# Side-chain replacements in a nanobody against a histidine kinase

The target is a histidine kinase from Actinomycetes.

Target sequence: MTVSARSALPEVDGALSADLVTVVGNLVDNAFDAVGAGASPAWVEVEVTAEGGDVLVTVRDSGPGIEPALAREVFAQGYTTKAEHHGLGLALIHLVCTRRGGAVSVDGSTFTARLPRSTAPAVAR

Starting nanobody (VHH), numbered sequentially along the chain: QVQLQESGGGLVQAGGSLRLSCAASGSSSSISVAGWYRQAPGKQREFVAISIVEGELYAGSVKGRFTISRDNAKNTVYLQMNSLEPEDTAVYYCNVYIRGRVYWGQGTQVTVSA

The two are predicted to dock like this:
Amino acid sequence: MTVSARSALPEVDGALSADLVTVVGNLVDNAFDAVGAGASPAWVEVEVTAEGGDVLVTVRDSGPGIEPALAREVFAQGYTTKAEHHGLGLALIHLVCTRRGGAVSVDGSTFTARLPRSTAPAVAR
Amino acid sequence: QVQLQESGGGLVQAGGSLRLSCAASGSSSSISVAGWYRQAPGKQREFVAISIVEGELYAGSVKGRFTISRDNAKNTVYLQMNSLEPEDTAVYYCNVYIRGRVYWGQGTQVTVSA
Repeated sequence: MTVSARSALPEVDGALSADLVTVVGNLVDNAFDAVGAGASPAWVEVEVTAEGGDVLVTVRDSGPGIEPALAREVFAQGYTTKAEHHGLGLALIHLVCTRRGGAVSVDGSTFTARLPRSTAPAVAR
Repeated sequence: QVQLQESGGGLVQAGGSLRLSCAASGSSSSISVAGWYRQAPGKQREFVAISIVEGELYAGSVKGRFTISRDNAKNTVYLQMNSLEPEDTAVYYCNVYIRGRVYWGQGTQVTVSA
């Protein structure tokens, strides 16, 4: 199995860096599970970059991917199927990204997470 | 229960080298992601390096000087630190990601004297 990784990050605070490990760890574990299902050849690609005020994490794999009909459901809390239960990390990624004002999505076998470097949405007060 | 034991810190002169170790015990599952972070006095904790199964990511300030590695048979992650500078002085923390959970070490002090 081939794994490639690239990073072009500015300095980030400790909270963002911890969120990055959680997001990267969960996306990579999900990708390894997907390719471990017998895909050949097996590969995983990870990219972590800065885009404006955001950090962008992209993880692609050679696995079968997510059917479009399930793309929203795999991020929902309370998702209960046994195979998708192993993917509970996707719900955690969604939580981490959205609490920072970002997002996560999937298209086929490509997962993209956006983590704002600032967690303070415009709060009056 | 998973337990992390960090070692290898200490005092070193600028230009010197240190090797940090972080051993995970209490789990038969492999480490999926492992990382090293550091926190200098008065600063926020910053990412240093992340190891993914066959790939690595480094902070720009340490690229080319630091190397993260893993021994999955021993459930241990390492940070080889070369060409150390006083600005590398910090408490270094490891973390490991095992089966959907992140575990943190207690930290080890690295002090680089001029």

All structures and changes in binding described here are computational predictions, not measurements.

## CDR3 and CDR2

The first design makes the replacement Tyr97Glu in the binder's CDR3. The starting nanobody cannot be placed reliably on the target, so the partners of Tyr97 are unknown. The design ranks lower, and the starting sequence remains the incumbent. The glutamate variant has no dependable placement either, so contacts cannot explain the cost of trading an aromatic ring for a negative charge.

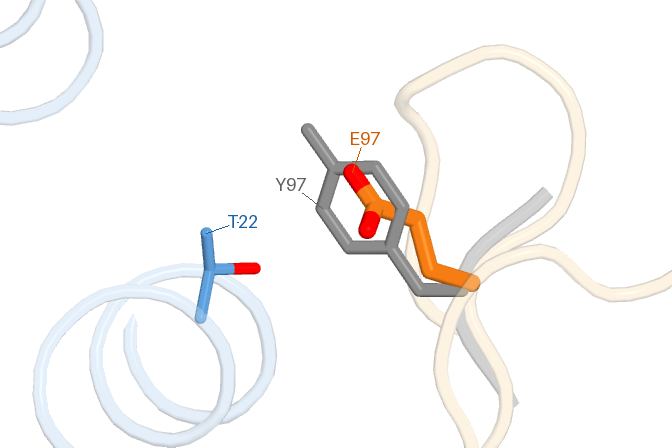
Tyr97Glu near target Thr22, with the old binder laid onto the new pose, the old side chain in gray, the new one in orange and the target in blue. Only one of the repeated predictions is pictured each time, with dashes for its possible hydrogen bonds; the description keeps to bonds found in a majority of the models.

Gly100Ala adds a methyl group to another CDR3 position whose contacts are unknown. This design also ranks below the incumbent. Its position on the target stays uncertain, leaving no structural explanation.

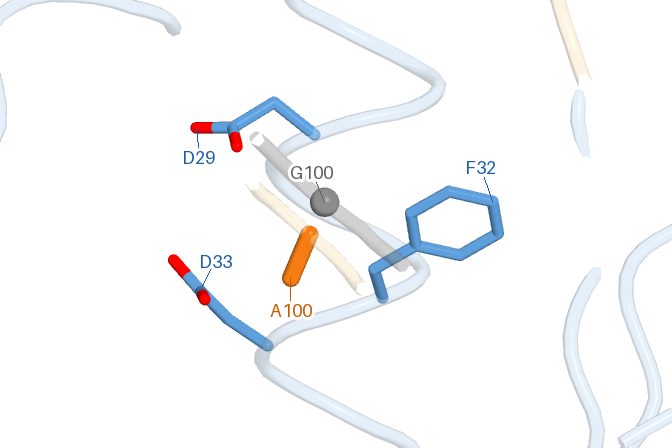
Gly100Ala near target Asp29, Phe32 and Asp33, with the old binder laid onto the new pose.

In CDR2, Leu57Asp exchanges a hydrophobic side chain, again without assignable partners, for a short acidic one. The design ranks far higher and becomes the incumbent. A well-defined complex now emerges, in which Asp57 rests against target Ser7 and Leu9 and hydrogen bonds to Ser7 and the Leu9 backbone. The carboxylate probably anchors CDR2 where a target strand runs into a loop, accepting hydrogen bonds as a leucine side chain cannot.

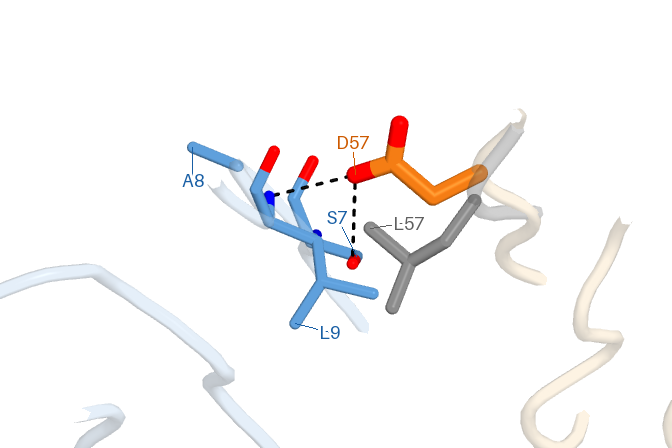
Leu57Asp beside target Ser7, Ala8 and Leu9, with the old binder laid onto the new pose.

Arg99Leu removes a CDR3 charge that only grazes target Asp29 and His86. The result ranks far lower than the incumbent, and the binder can no longer be placed with confidence. Such faint contacts do not account for so large a loss, though a purely hydrophobic side chain may be unsuited to these polar surroundings.

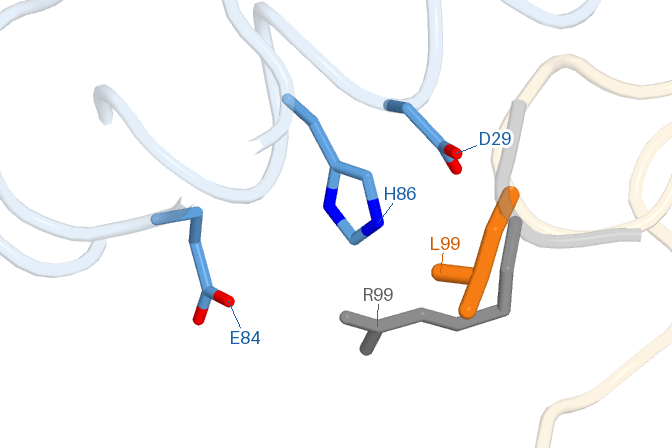
Arg99Leu near target Asp29, Glu84 and His86, with the variant laid onto the earlier design's pose.

## CDR1 and the strand-facing side of CDR2

Ser32Tyr enlarges a CDR1 residue that has no consistent contact with the target. This design ranks higher and is carried forward. The binder's Tyr32 lies against target Phe32, and binder Ile52 gains contact with target Val48. The likely benefit is that the ring reaches a hydrophobic part of the target helix that serine is too short to cover.

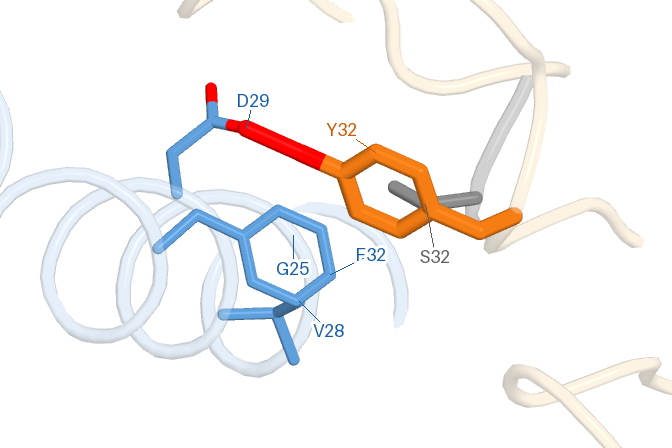
Ser32Tyr with target Gly25, Val28, Asp29 and Phe32.

Glu54Thr shortens and neutralizes a CDR2 residue that brushes Val3, Ser4 and Ala5 on the target strand. The ranking is essentially unchanged, and the incumbent keeps Glu54. Thr54 hydrogen bonds to the backbone of target Ala5 without evident benefit, and the negative charge appears unnecessary here.

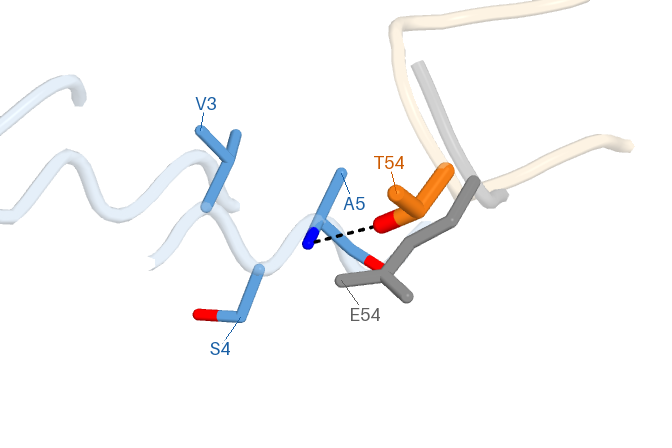
Glu54Thr alongside target Val3, Ser4 and Ala5.

Asp57Tyr puts a large ring in place of the CDR2 aspartate, which contacts target Ser7, Ala8 and Leu9 and hydrogen bonds to Ser7 and the Leu9 backbone. It ranks lower. Tyrosine still touches Ser7 and Leu9 and bonds to Ser7, but the backbone bond disappears, while binder Val53 shifts from target Val3 to Val46. Since aspartate outranks both leucine and tyrosine, this site seems to prefer a compact hydrogen-bond acceptor to bulk.

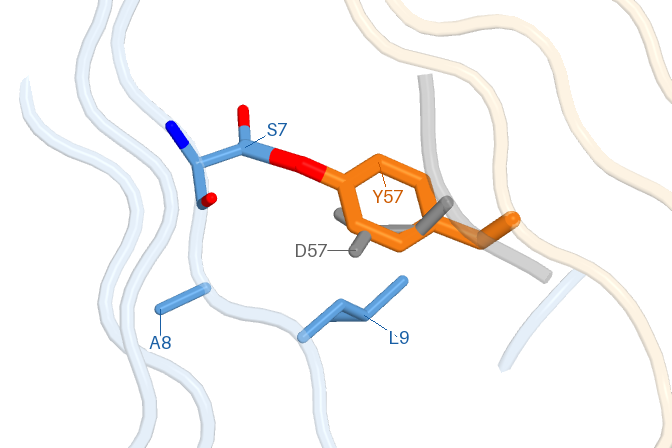
Asp57Tyr with target Ser7, Ala8 and Leu9.

Gly55Val gives a branched side chain to a CDR2 position that only skims target Ala5. The design ranks above the incumbent and takes its place. Val55 lies along target Ala5, Arg6 and Ser7, although binder Ile52 loses contact with target Val24. Valine probably fills space against the strand, and its preference for an extended backbone may also steady CDR2.

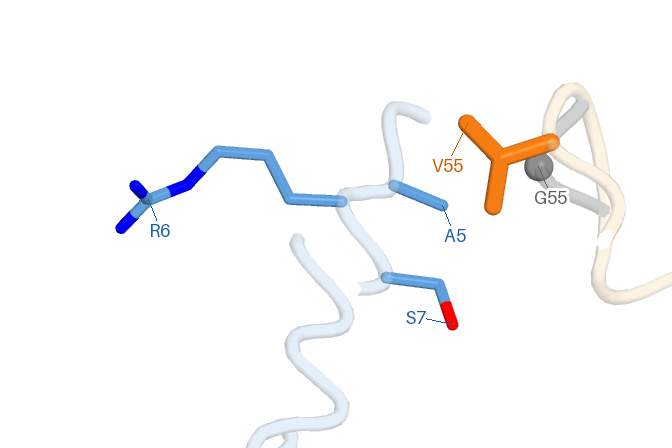
Gly55Val beside target Ala5, Arg6 and Ser7.

## The target helix and the neighboring strands

Tyr97Thr removes the CDR3 ring that covers Gly25, Asn26 and Asp29 on the target helix, along with its hydrogen bonds to Asn26 and Asp29. This design ranks far lower. Thr97 keeps the Gly25 contact and bonds to the backbone of target Val21, and the backbone of binder Gly100 bonds to target Asn26. Farther away, binder Val55 leaves target Arg6, and hydrogen bonds from binder Asp57 to target Ser7 and from binder Gly60 to target Glu11 are lost. The ring's broad surface may therefore help seat the whole nanobody.

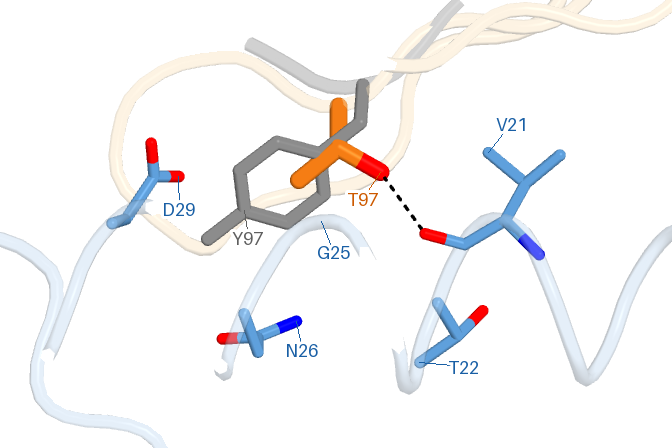
Tyr97Thr with target Val21, Thr22, Gly25, Asn26 and Asp29.

Arg99Tyr replaces the CDR3 arginine, which in the present incumbent forms a salt bridge with target Asp29. The two designs rank about equally, so arginine stays. Tyr99 leans on target His86 instead, suggesting that the salt bridge either contributes little or is offset by the new packing.

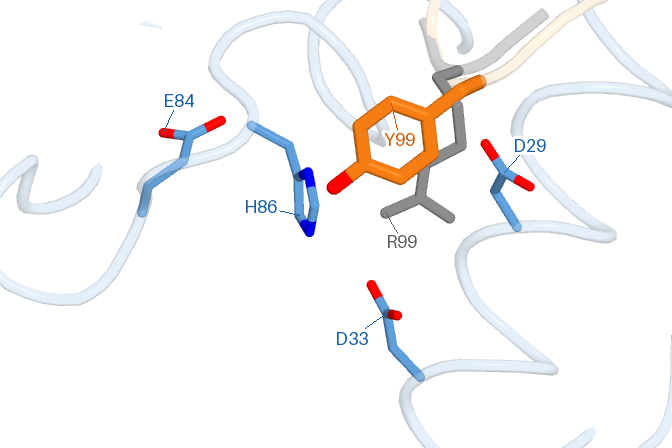
Arg99Tyr among target Asp29, Asp33, Glu84 and His86.

Glu54Gln converts an acid to an amide in CDR2, where the glutamate now lies against target Ser4 and Ala5 and bonds to the Ala5 backbone. The ranking hardly moves, and the replacement is not kept. Gln54 retains the Ser4 contact and bonds to the backbone of target Val3. Glutamate, threonine and glutamine may be interchangeable because each can find a backbone partner along this strand.

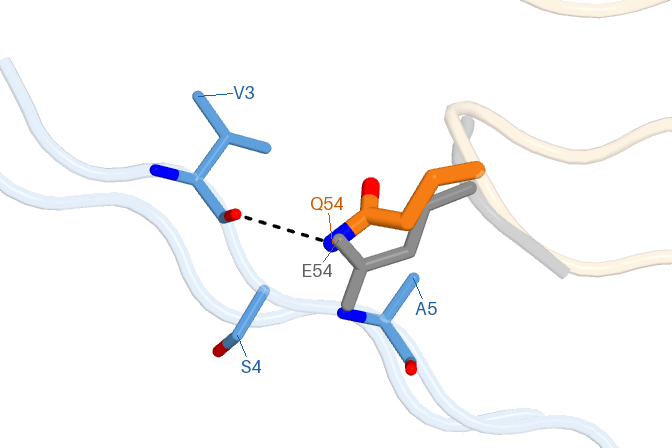
Glu54Gln alongside target Val3, Ser4 and Ala5.

In CDR1, Val33Phe enlarges a residue nestled against Val21 and Val24 of the target helix. The design falls far below the incumbent in rank. Phe33 keeps only the Val24 contact, and binder Asn95 also parts from target Val21. The ring is probably too large for this space and disturbs the close fit around Val21.

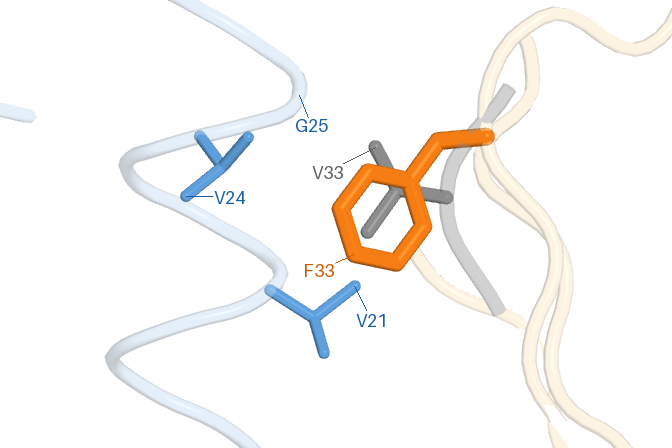
Val33Phe with target Val21, Val24 and Gly25.

Tyr32Arg exchanges the CDR1 ring resting on target Phe32 for a long, positively charged side chain. It ranks level with the incumbent, which retains tyrosine. Arg32 contacts target Val28 and Phe32 and forms a salt bridge with Asp29. Binder Val33, Val53 and Tyr97 gain contact with target Gly25, Val28 and Thr22, respectively, but Tyr97 loses its hydrogen bond to Asp29. Reaching target Phe32, as both tyrosine and arginine do, seems to be what matters.

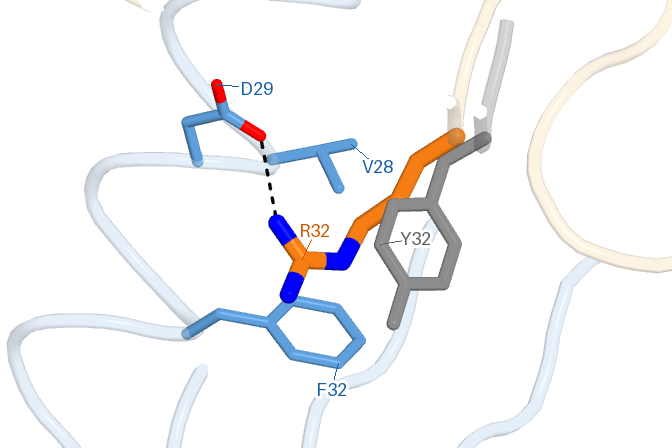
Tyr32Arg beside target Val28, Asp29 and Phe32.

Tyr97Phe deletes only the hydroxyl of the CDR3 tyrosine, which spans target Gly25, Asn26 and Asp29 and hydrogen bonds to Asn26 and Asp29. There is no appreciable change in rank, and the incumbent stands. Phe97 covers the same residues without those bonds, while the backbone of binder Gly100 bonds to target Asp29. Set beside the losses with glutamate and threonine, this points to the aromatic ring as the important feature.

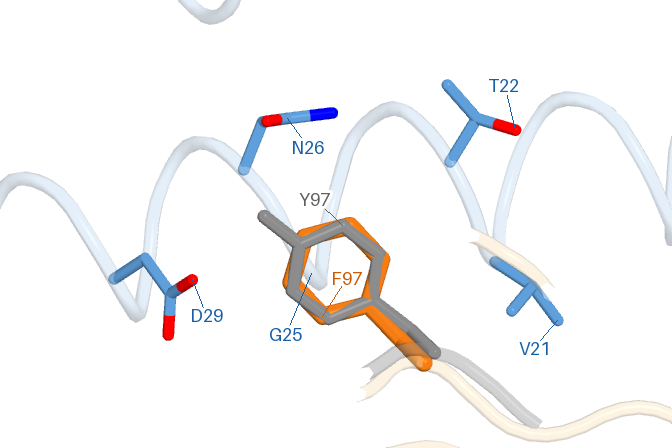
Tyr97Phe with target Val21, Thr22, Gly25, Asn26 and Asp29.

Val55Ile adds a carbon to the CDR2 side chain lying along target Ala5, Arg6 and Ser7. The design ranks lower. Ile55 keeps these partners and reaches target Val48, while binder Phe47 and Ile52 pick up target Asp13 and Val24, respectively. However, binder Asp57 loses its hydrogen bonds to target Ser7 and Leu9, as does binder Gly60 to target Glu11. The extra bulk plausibly shifts the binder enough to break polar contacts that are worth more than the added packing.

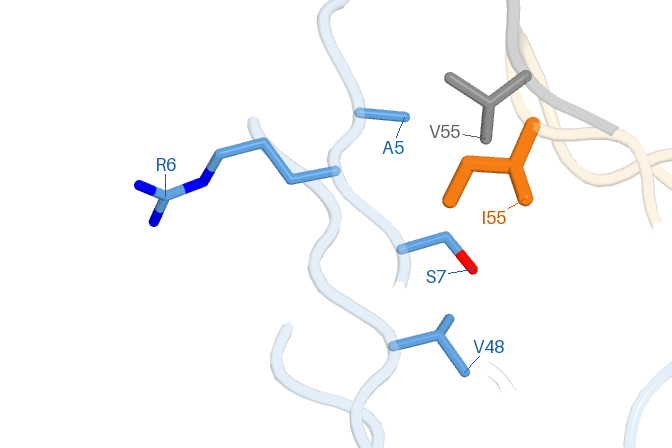
Val55Ile beside target Ala5, Arg6, Ser7 and Val48.

Ile50Asn places a polar amide at a CDR2 position that presses against target Val21. It ranks far lower than the incumbent. Asn50 makes only glancing contact with target Leu9 and Ser17, and binder Asp57 loses its bond to the Leu9 backbone. Asparagine probably gives up hydrophobic packing on the helix without finding hydrogen bonds to repay its burial.

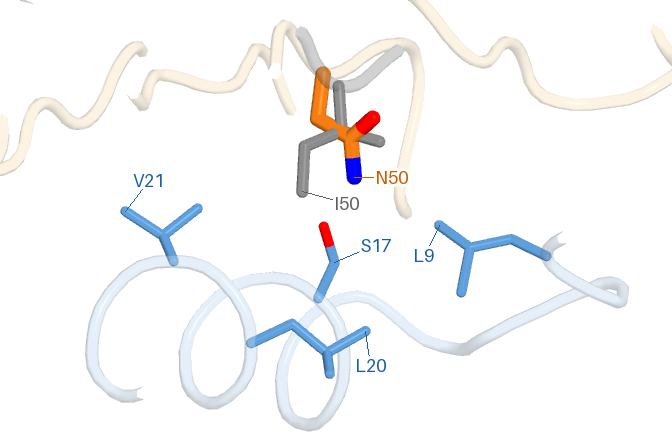
Ile50Asn among target Leu9, Ser17, Leu20 and Val21.

## The tip and base of CDR3

Gly100Tyr introduces a large ring at the CDR3 tip, where glycine makes only light contact with target Asn26 and Asp29. The rank is about the same, and glycine is retained. Tyr100 merely skirts target Asn26, Asp29, His86, Gly89 and Leu92, and binder Val55 loses contact with target Ser7. There appears to be room here but no snug site for the ring, which leaves the earlier loss with alanine, made in the starting sequence, unexplained.

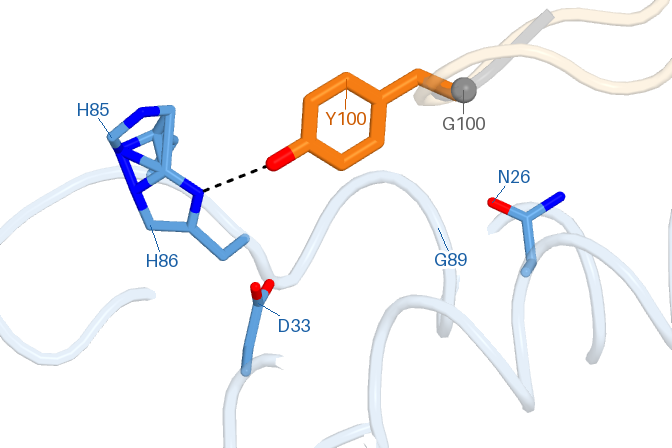
Gly100Tyr near target Asn26, Asp33, His85, His86 and Gly89.

Arg99Asn swaps the CDR3 arginine, salt-bridged to target Asp29, for a short neutral amide. This design roughly ties with the incumbent and is not adopted. Asn99 sits loosely by target Asp29 and His85, and binder Tyr97 gains a hydrogen bond to the backbone of target Gly25. The salt bridge again looks dispensable. Arginine, tyrosine and asparagine all carry a polar group that leucine lacks, which may explain the pattern, although leucine was tested in an earlier incumbent.

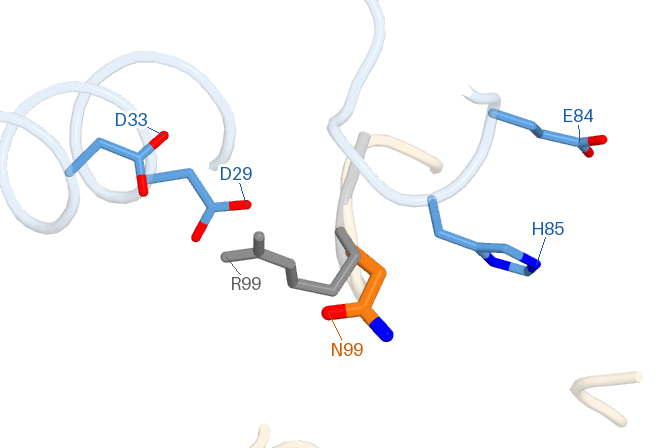
Arg99Asn among target Asp29, Asp33, Glu84 and His85.

At the base of CDR3, Asn95Gln lengthens by one methylene a side chain that abuts target Val21. The design ranks lower. Gln95 keeps that contact, touches target Ala18 and bonds to its backbone, but binder Ile52 separates from target Val48 and binder Val102 from target Val21. The longer side chain may gain its own contacts at the expense of packing elsewhere.

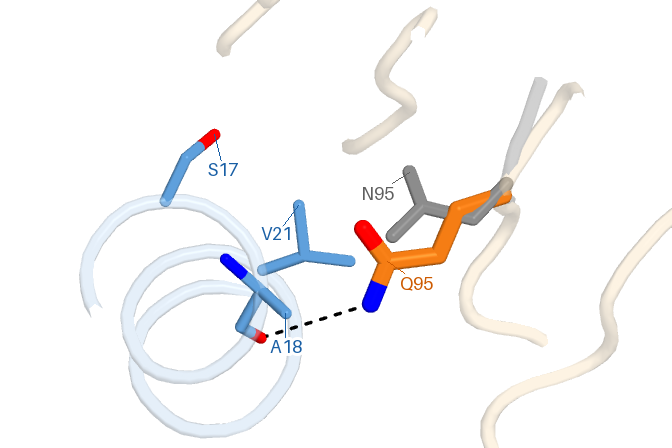
Asn95Gln with target Ser17, Ala18 and Val21.

## The whole interface

The best design is Ser32Tyr+Gly55Val+Leu57Asp. It ranks far higher than the starting nanobody in predicted binding, and its interface is modelled with confidence.

Final sequence: QVQLQESGGGLVQAGGSLRLSCAASGSSSSIYVAGWYRQAPGKQREFVAISIVEVEDYAGSVKGRFTISRDNAKNTVYLQMNSLEPEDTAVYYCNVYIRGRVYWGQGTQVTVSA

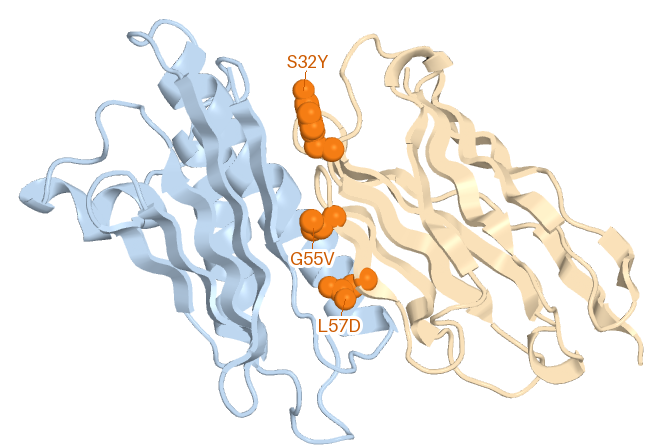
The final complex, with the target in pale blue, the binder in pale orange and the side chains that differ from the start as orange spheres.

Along the target strand and loop from Val3 to Glu11, the predictions favor a closely fitted CDR2. Binder position 57 does best with aspartate, which hydrogen bonds to target Ser7 and the Leu9 backbone. Position 55 prefers valine, with glycine apparently too small and isoleucine too large.

On the target helix, the predictions favor nonpolar packing of the proper size. That means valine at binder position 33 and isoleucine at 50 against target Val21, with the compact Asn95 alongside. It also means an aromatic ring at 97, and a side chain at 32 long enough to reach target Phe32. The binder's framework residues Tyr37, Phe47 and Trp104 meet the start of the helix and the loop before it, but their contributions are untested.

Binder positions 54 and 99 accept several side chains bearing polar groups, with no predicted gain. The replacements to avoid are those that add bulk at 33 or 95, put a polar residue at 50, remove the ring at 97 or place leucine at 99. New local contacts tend not to improve predicted binding when they disturb the packing around target Val21 or the hydrogen bonds of binder Asp57.